The binder covers a mostly helical surface of an anti-sigma regulatory factor from Mycobacteriales, where methionine, leucine and isoleucine side chains lie among charged ones. All structures and outcomes here are computed predictions, not laboratory measurements.

Target sequence: MLETRTGEDTLERIQQVLDETWAAHEIPDIARMHVELAVSEIASNIIEHSADGKPVRLRMEVALLPDAVRITFTDDGHAAPVDLSTVAMPDDTAERGRGLAIAHRVLDEISYRRDADGNHWTLVRRLST

The starting minibinder has 63 residues, with an N-terminal loop leading into two helices: PPHRTKEELEAAYIAGYEEIEELRDEAGANSPEVHELFFESKRRLFDLYSRALAEVERRERAQ

Structure prediction before any mutation:
């Protein structure tokens, strides 16, 4: 679990939590690499776009289930304009859409919702080949 | 397990690279703007591959 205000070292801290998770429970290389890619894309969207680059509170939880990895992000930034069909627009919306599309492609499930506590992302990758 | 090899890691990297390329093709015109948009994701994937490769090499030396 990570809880922090976002800054220039946030992606490194996220990777460190993932590394600790993998050290405790080895998973297939393709699943590990695809989870790490998806996490990097979603976290970058939160860091760069959720408050126009300003620090936000970010919470990440990693759950290693019997046959899947589940990652959740919670942040207190602006609502994300989530449209998983939007890809390759030539602006900062296009960069967000690229990251969402990649995450959607390499994960088994990705979802987003917003409530009184902020933005909530759920990422799931199954571990069976 | 008999294999945590460089070959298996390369296959994982290639699979991820192909997913990014399929999305780039689906995004439309083969233009510098579209290629630049997806370049960052390819760089992230390569960085992840490089880290994993170093880890595999350390494990092989420890055997």
């Amino acid at each position: 679990m990570l809880e922090t205000r976002t800054g220039e070292d946030t992606l490194e801290r996220i990777q460190q939590v993932l590394d600790e998770t993998w050290a405790a429970h080895e998973i297939p290389d393709i699943a590990r690499m695809h989870v790490e890619l998806a996490v990097s894309e979603i976290a970058s969207n939160i860091i760069e776009h959720s408050a126009d680059g300003k620090p936000v509170r970010l919470r990440m939880e990693v759950a290693l289930l019997p046959d899947a990895v589940r990652i959740t992000f919670t942040d207190d930034g602006h609502a994300a304009p989530v449209d998983l069909s939007t890809v390759a627009m030539p602006d900062d919306t296009a960069e967000r859409g690229r990251g969402l599309a990649i995450a959607h492609r390499v994960l088994d499930e990705i979802s987003y919702r917003r409530d009184a506590d902020g933005n909530h992302w759920t990422l799931v990758r199954r571990l069976s080949t | 397990p008999p294999h945590r090899t460089k070959e298996e890691l390369e296959a994982a990297y290639i699979a991820g690279y192909e997913e990014i390329e399929e999305l780039r093709d689906e995004a439309g015109a083969n233009s510098p703007e579209v290629h630049e948009l997806f370049f960052e994701s390819k760089r992230r994937l390569f960085d992840l591959y490089s880290r994993a490769l170093a880890e595999v090499e350390r494990r092989e030396r420890a055997q």

Each mutant is made from and compared with the reference, the best design up to that point.

With G16→T in place, predicted binding is far stronger than for the starting design. In the binder's first helix, glycine only grazes target H34, whereas threonine hydrogen-bonds to it and packs against both H34 and M33, probably filling an empty space. Binder I20 also reaches target L37. This mutant becomes the reference.

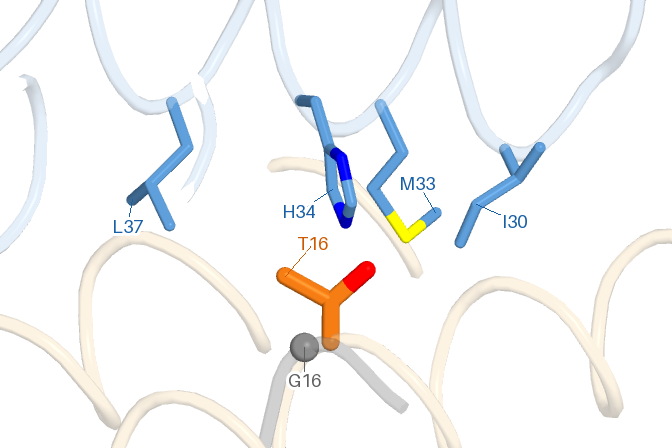
G16→T beside target I30, M33, H34 and L37, with the old side chain gray, the new one orange and target residues blue. Dashes in these pictures mark polar contacts in a single prediction; the text counts only contacts that most of the models share.

The modelled interaction between the target and the E22→I mutant is essentially unaffected. This first-helix position trades a salt bridge to target R105 for packing against it, and binder E26 loses its bridge there too. The packing may offset those losses. The reference stays.

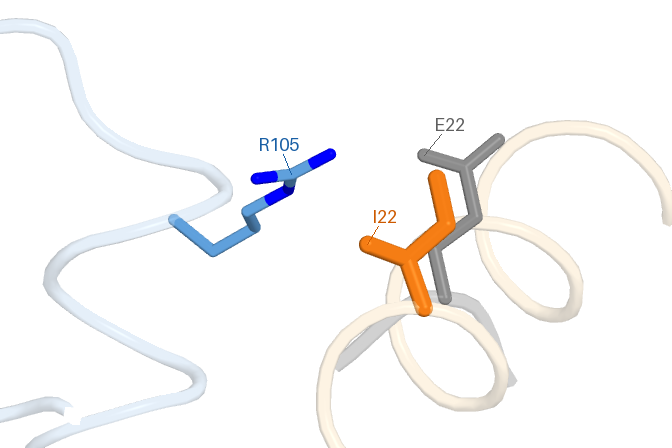
E22→I beside target R105.

Relative to the reference, R4→K/I20→T/F38→G/L48→A is predicted to bind far worse. Glycine removes the second-helix ring that rests on target R98 and I102, while A48 meets target M33 instead of E36 and L37. T20 moves from target L37 to I102, K4 finds no lasting partner, and the binder shifts. Lost hydrophobic bulk is a likely cause, but no single change can be blamed.

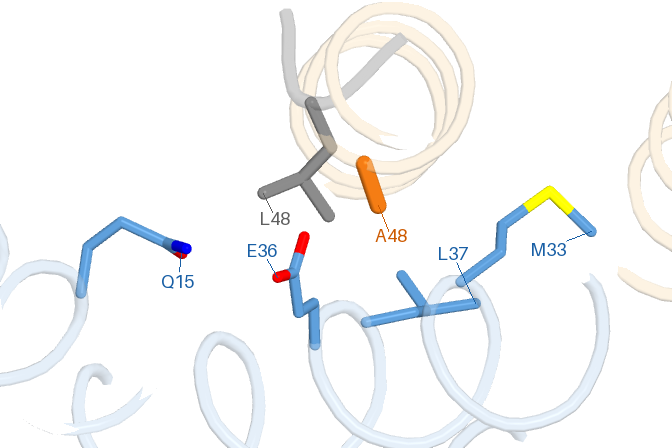
L48→A with target Q15, M33, E36 and L37.

Incorporating R44→W is expected to reduce affinity. From the second helix, arginine forms a salt bridge with target E41 and hydrogen bonds with S40 and S44. Tryptophan merely lies against those residues, apparently a poor exchange on so polar a patch.

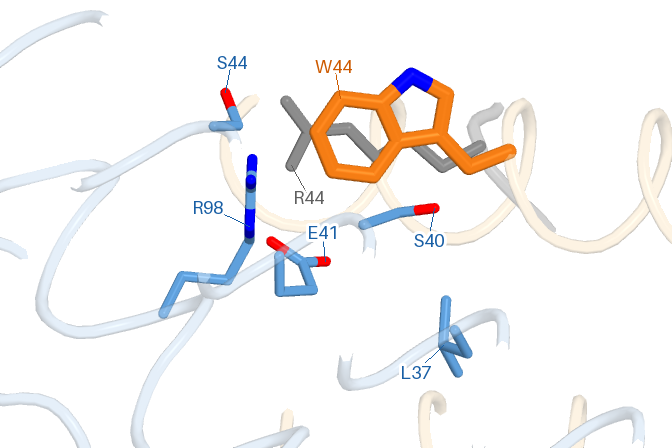
R44→W among target L37, S40, E41, S44 and R98.

With F38→W in place, computed binding is weaker than for the reference. Both rings sit against target R98 and I102, although binder T16 loses its packing with target M33. The larger ring may fit less well, but the contacts give no clear explanation.

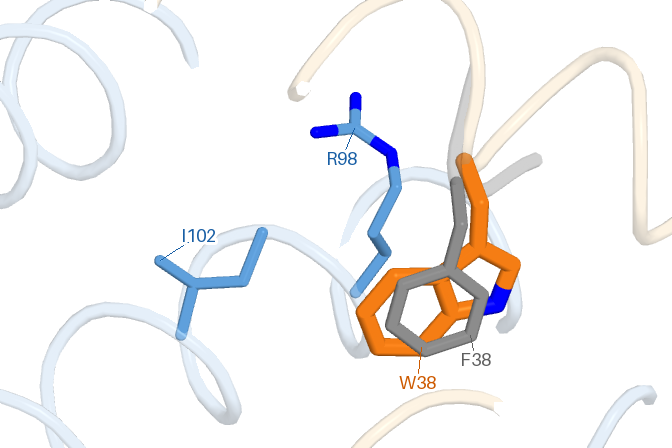
F38→W beside target R98 and I102.

The predicted interaction of the H3→N mutant with the target is about the same. Neither residue at this loop position holds a steady contact, and small packing differences along the helices seem to matter little.

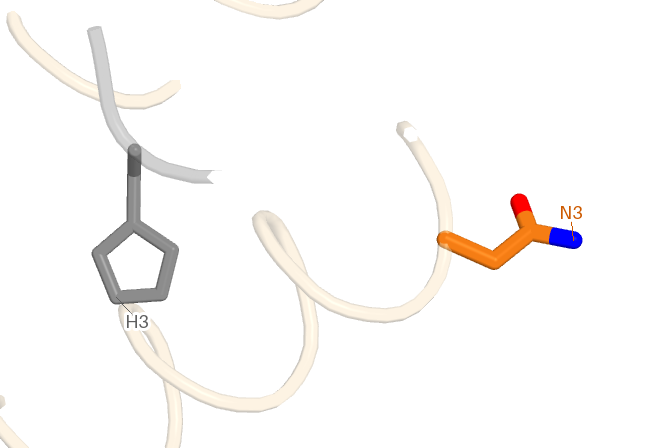
H3→N, with the old binder laid onto the new pose and no target residue close enough to draw.

Relative to the reference, E22→M is predicted to bind about equally well. Like isoleucine, methionine replaces the salt bridge to target R105 with packing, suggesting that either way of meeting this arginine serves.

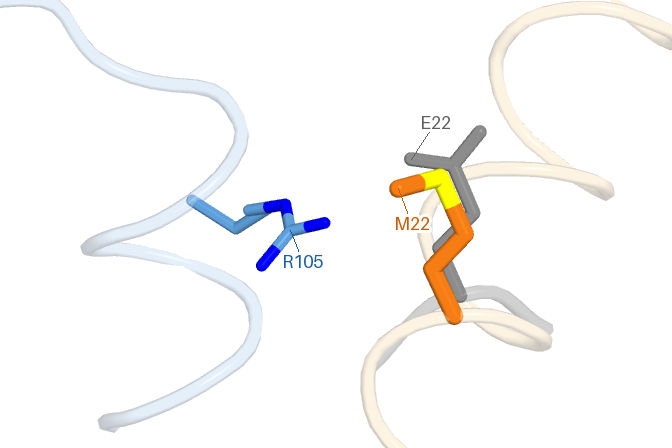
E22→M beside target R105.

Incorporating I20→L is expected to reduce affinity sharply. This first-helix side chain moves from target L37 to I102. Meanwhile, binder L37 in the second helix loses its packing with target E95 and its backbone hydrogen bond to R98. Leucine and isoleucine are equal in size, so the different branching probably unsettles how the helices sit.

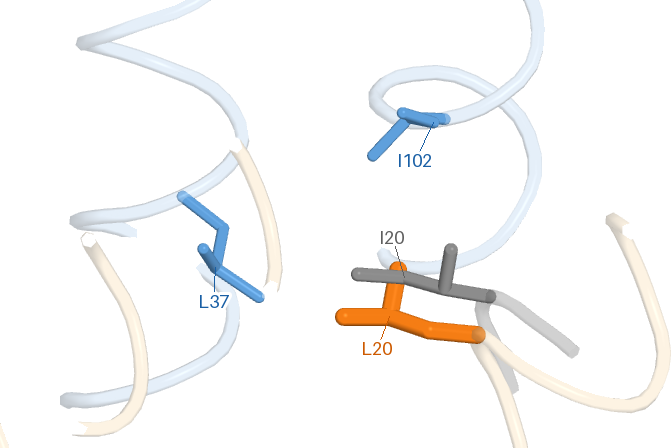
I20→L with target L37 and I102.

With P1→A in place, modelled binding is about the same as for the reference. The binder's terminal proline only brushes target E26 and alanine makes no persistent contact, so there seems little to lose.

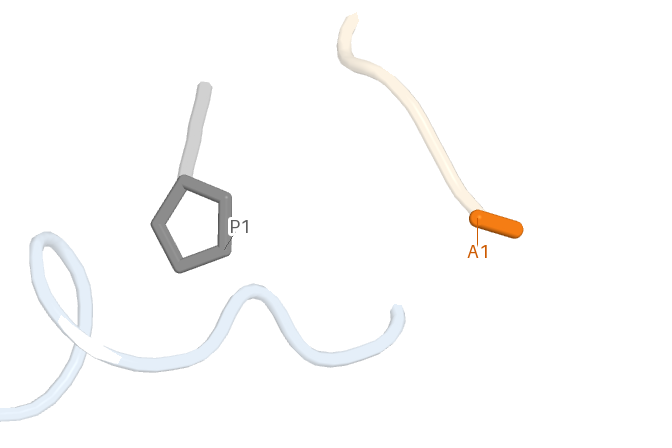
P1→A, with the old binder laid onto the new pose and no target residue in range.

The computed interaction between the target and the E22→W mutant is essentially unchanged. Tryptophan leans on target R105, and the salt bridges from binder positions 22 and 26 disappear. The site appears to tolerate even a large ring, without benefiting from it.

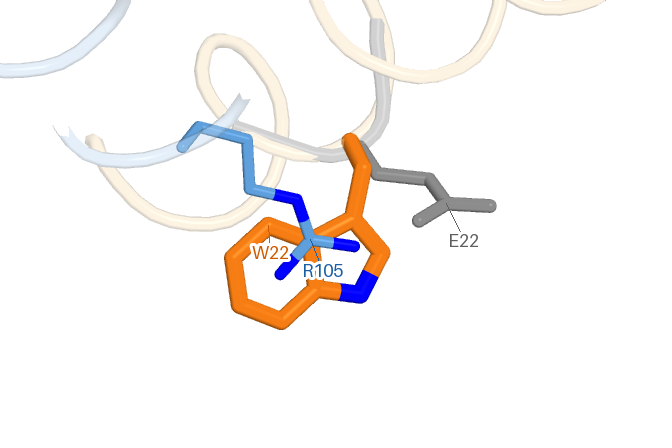
E22→W beside target R105.

Relative to the reference, E8→Q is expected to bind much the same. It removes a first-helix negative charge near target D29, leaving a glutamine that scarcely touches that residue. Any repulsion relieved is probably minor, or offset as binder I20 loses contact with target L37.

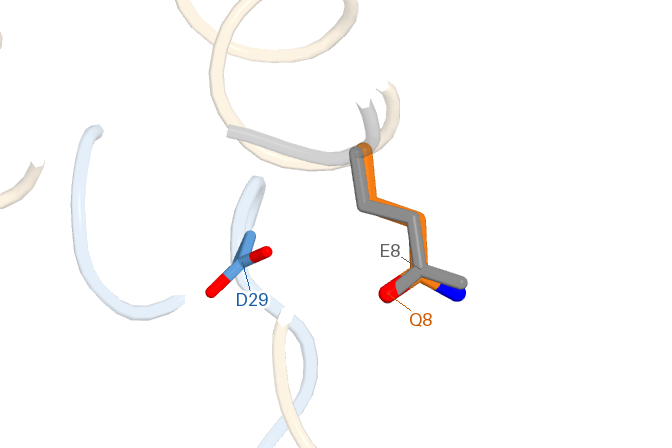
E8→Q near target D29.

Incorporating I20→M/L37→A/S41→Q/E55→F greatly reduces predicted affinity. The binder shifts, and none of the new side chains keeps a steady contact. The losses include I20's packing, binder L37's hold on target A94, E95 and R98, S41's hydrogen bonds to target E41 and R98, and E55's salt bridge to target R32. Their separate costs cannot be told apart.

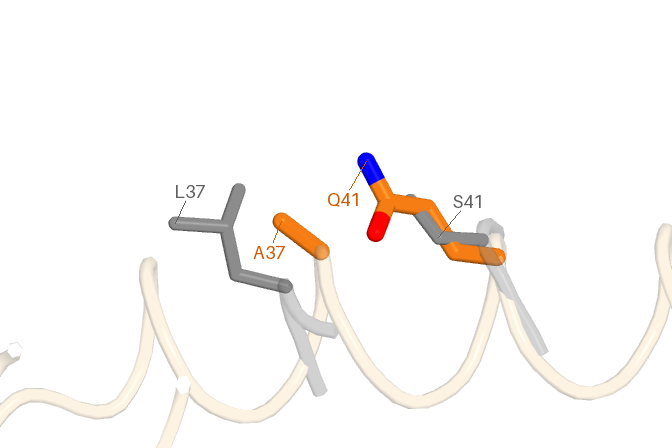
L37→A/S41→Q, with the old binder laid onto the new pose and no target residue in range.

With R4→A in place, predicted binding is stronger than for the reference. Arginine only skims target E26, whereas alanine nestles against target D29 and I30 and makes a backbone hydrogen bond to D29. Binder P2 gains a backbone-to-backbone hydrogen bond with target D29, and binder H3 bonds to target E26. The smaller side chain seems to let the loop settle onto the surface. The reference now carries G16→T and R4→A.

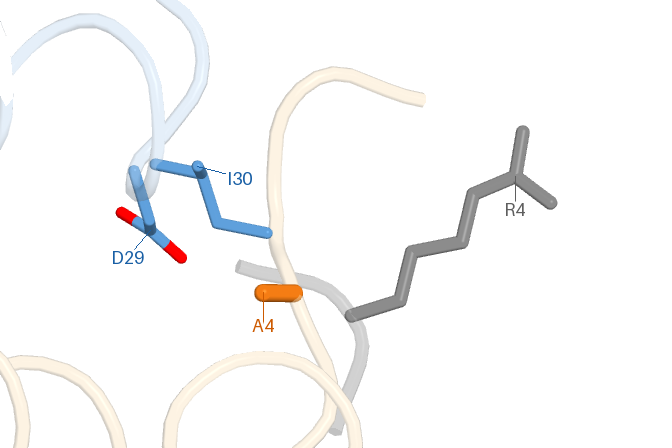
R4→A beside target D29 and I30, with the old binder laid onto the new pose.

The modelled interaction between the target and the L48→D mutant suffers. Leucine in the second helix lies against target E36 and L37, but aspartate holds no contact and the binder adopts a different pose. A short, negative side chain probably gives up that packing while also repelling target E36.

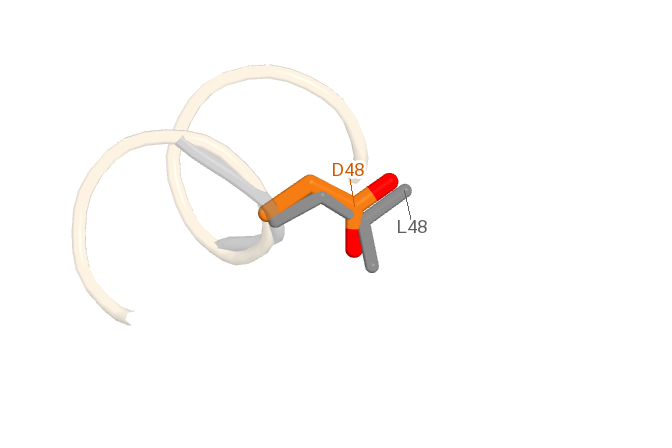
L48→D, with the old binder laid onto the new pose and no target residue in range.

Relative to the reference, P2→L/L37→D/S41→N/R44→Y is predicted to bind far worse. Position 2 lets go of target P28 and D29, and the binder docks differently. Its positions 37, 41 and 44 leave the area around target E41 and R98 for residues including G7, E8, L11 and Q15, with binder D37 close to the like-charged target E8. Losing the original polar partners may contribute, though no change is isolated.

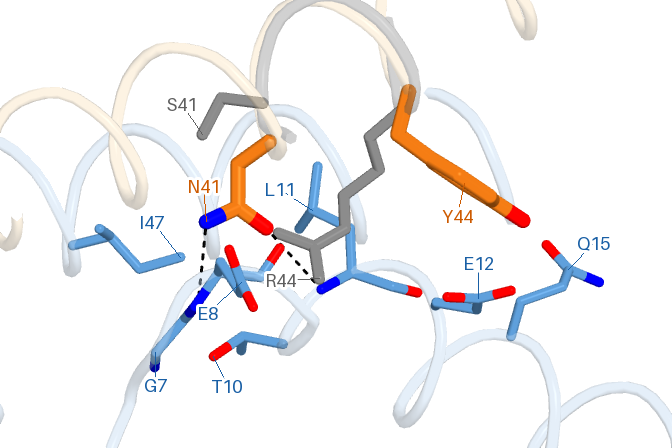
S41→N/R44→Y near target G7, E8, L11, E12, Q15 and I47, with the old binder laid onto the new pose.

Incorporating S41→Q is not expected to alter affinity appreciably. Glutamine keeps the hydrogen bond to target E41, swaps the one to R98 for the backbone of G99, and touches I102. This suggests that S41→Q alone does not explain the earlier combined mutant containing it, although the reference has since changed. Serine stays.

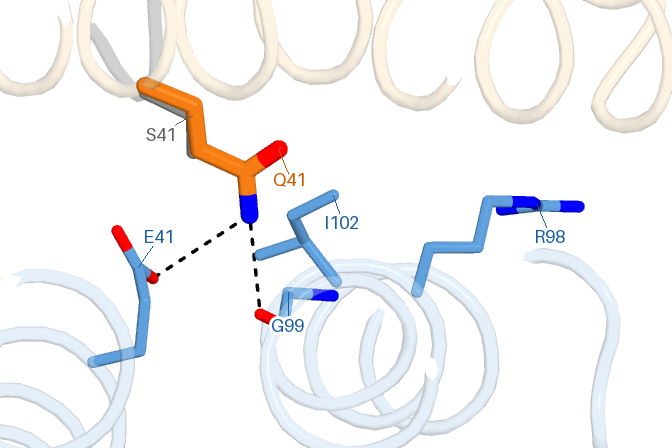
S41→Q with target E41, R98, G99 and I102.

With H3→R/A4→N/L37→F/L48→K in place, computed binding is stronger than for the reference. In the loop, R3 turns a hydrogen bond with target E26 into a salt bridge, and N4 keeps alanine's contacts while adding hydrogen bonds to the backbone of target D29 and I30. Binder F37 covers target R98, G99 and I102, where leucine lies against A94 and E95. K48 still touches target E36, trades target L37 for M33, and hydrogen-bonds to Q15. Binder L9 also gains packing against target D29, I30 and M33. The credit belongs to the set, which is carried forward whole.

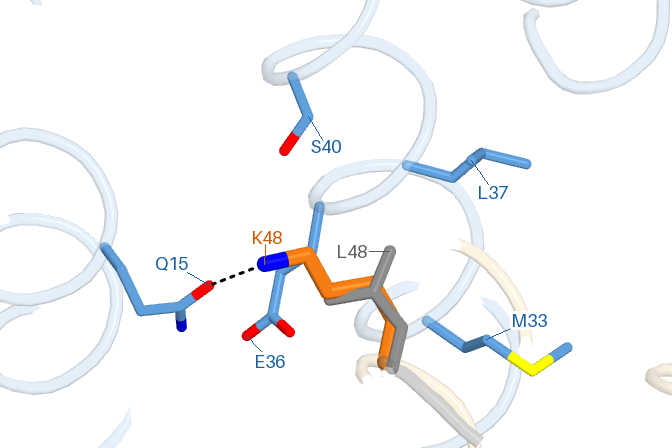
L48→K with target Q15, M33, E36, L37 and S40.

The best design overall is H3→R/R4→N/G16→T/L37→F/L48→K. It has a confidently modelled interface and is predicted to bind far better than the start.

Final sequence: PPRNTKEELEAAYIATYEEIEELRDEAGANSPEVHEFFFESKRRLFDKYSRALAEVERRERAQ

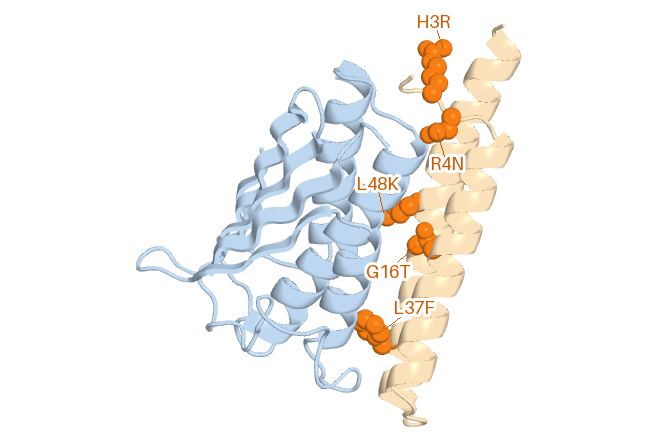
The whole final complex, with the target pale blue, the binder pale orange and side chains that differ from the start as orange spheres.

For this target, the predictions favor threonine at binder position 16, against target H34, and a loop lying close along target D29 and I30, with alanine or asparagine at position 4. They favor hydrophobic cover around target R98 and I102 from binder I20, F38 and leucine or phenylalanine at 37. Target E41 is well served by binder R44 and a hydrogen-bonding serine or glutamine at 41. Position 48 suits a side chain long enough to pack against target E36: leucine, or lysine as part of the final set. Binder positions 1, 3, 8 and 22 tolerate the replacements tried. The predictions disfavor leucine at 20, tryptophan at 38 or 44, aspartate at 48, and stripping several interface contacts at once.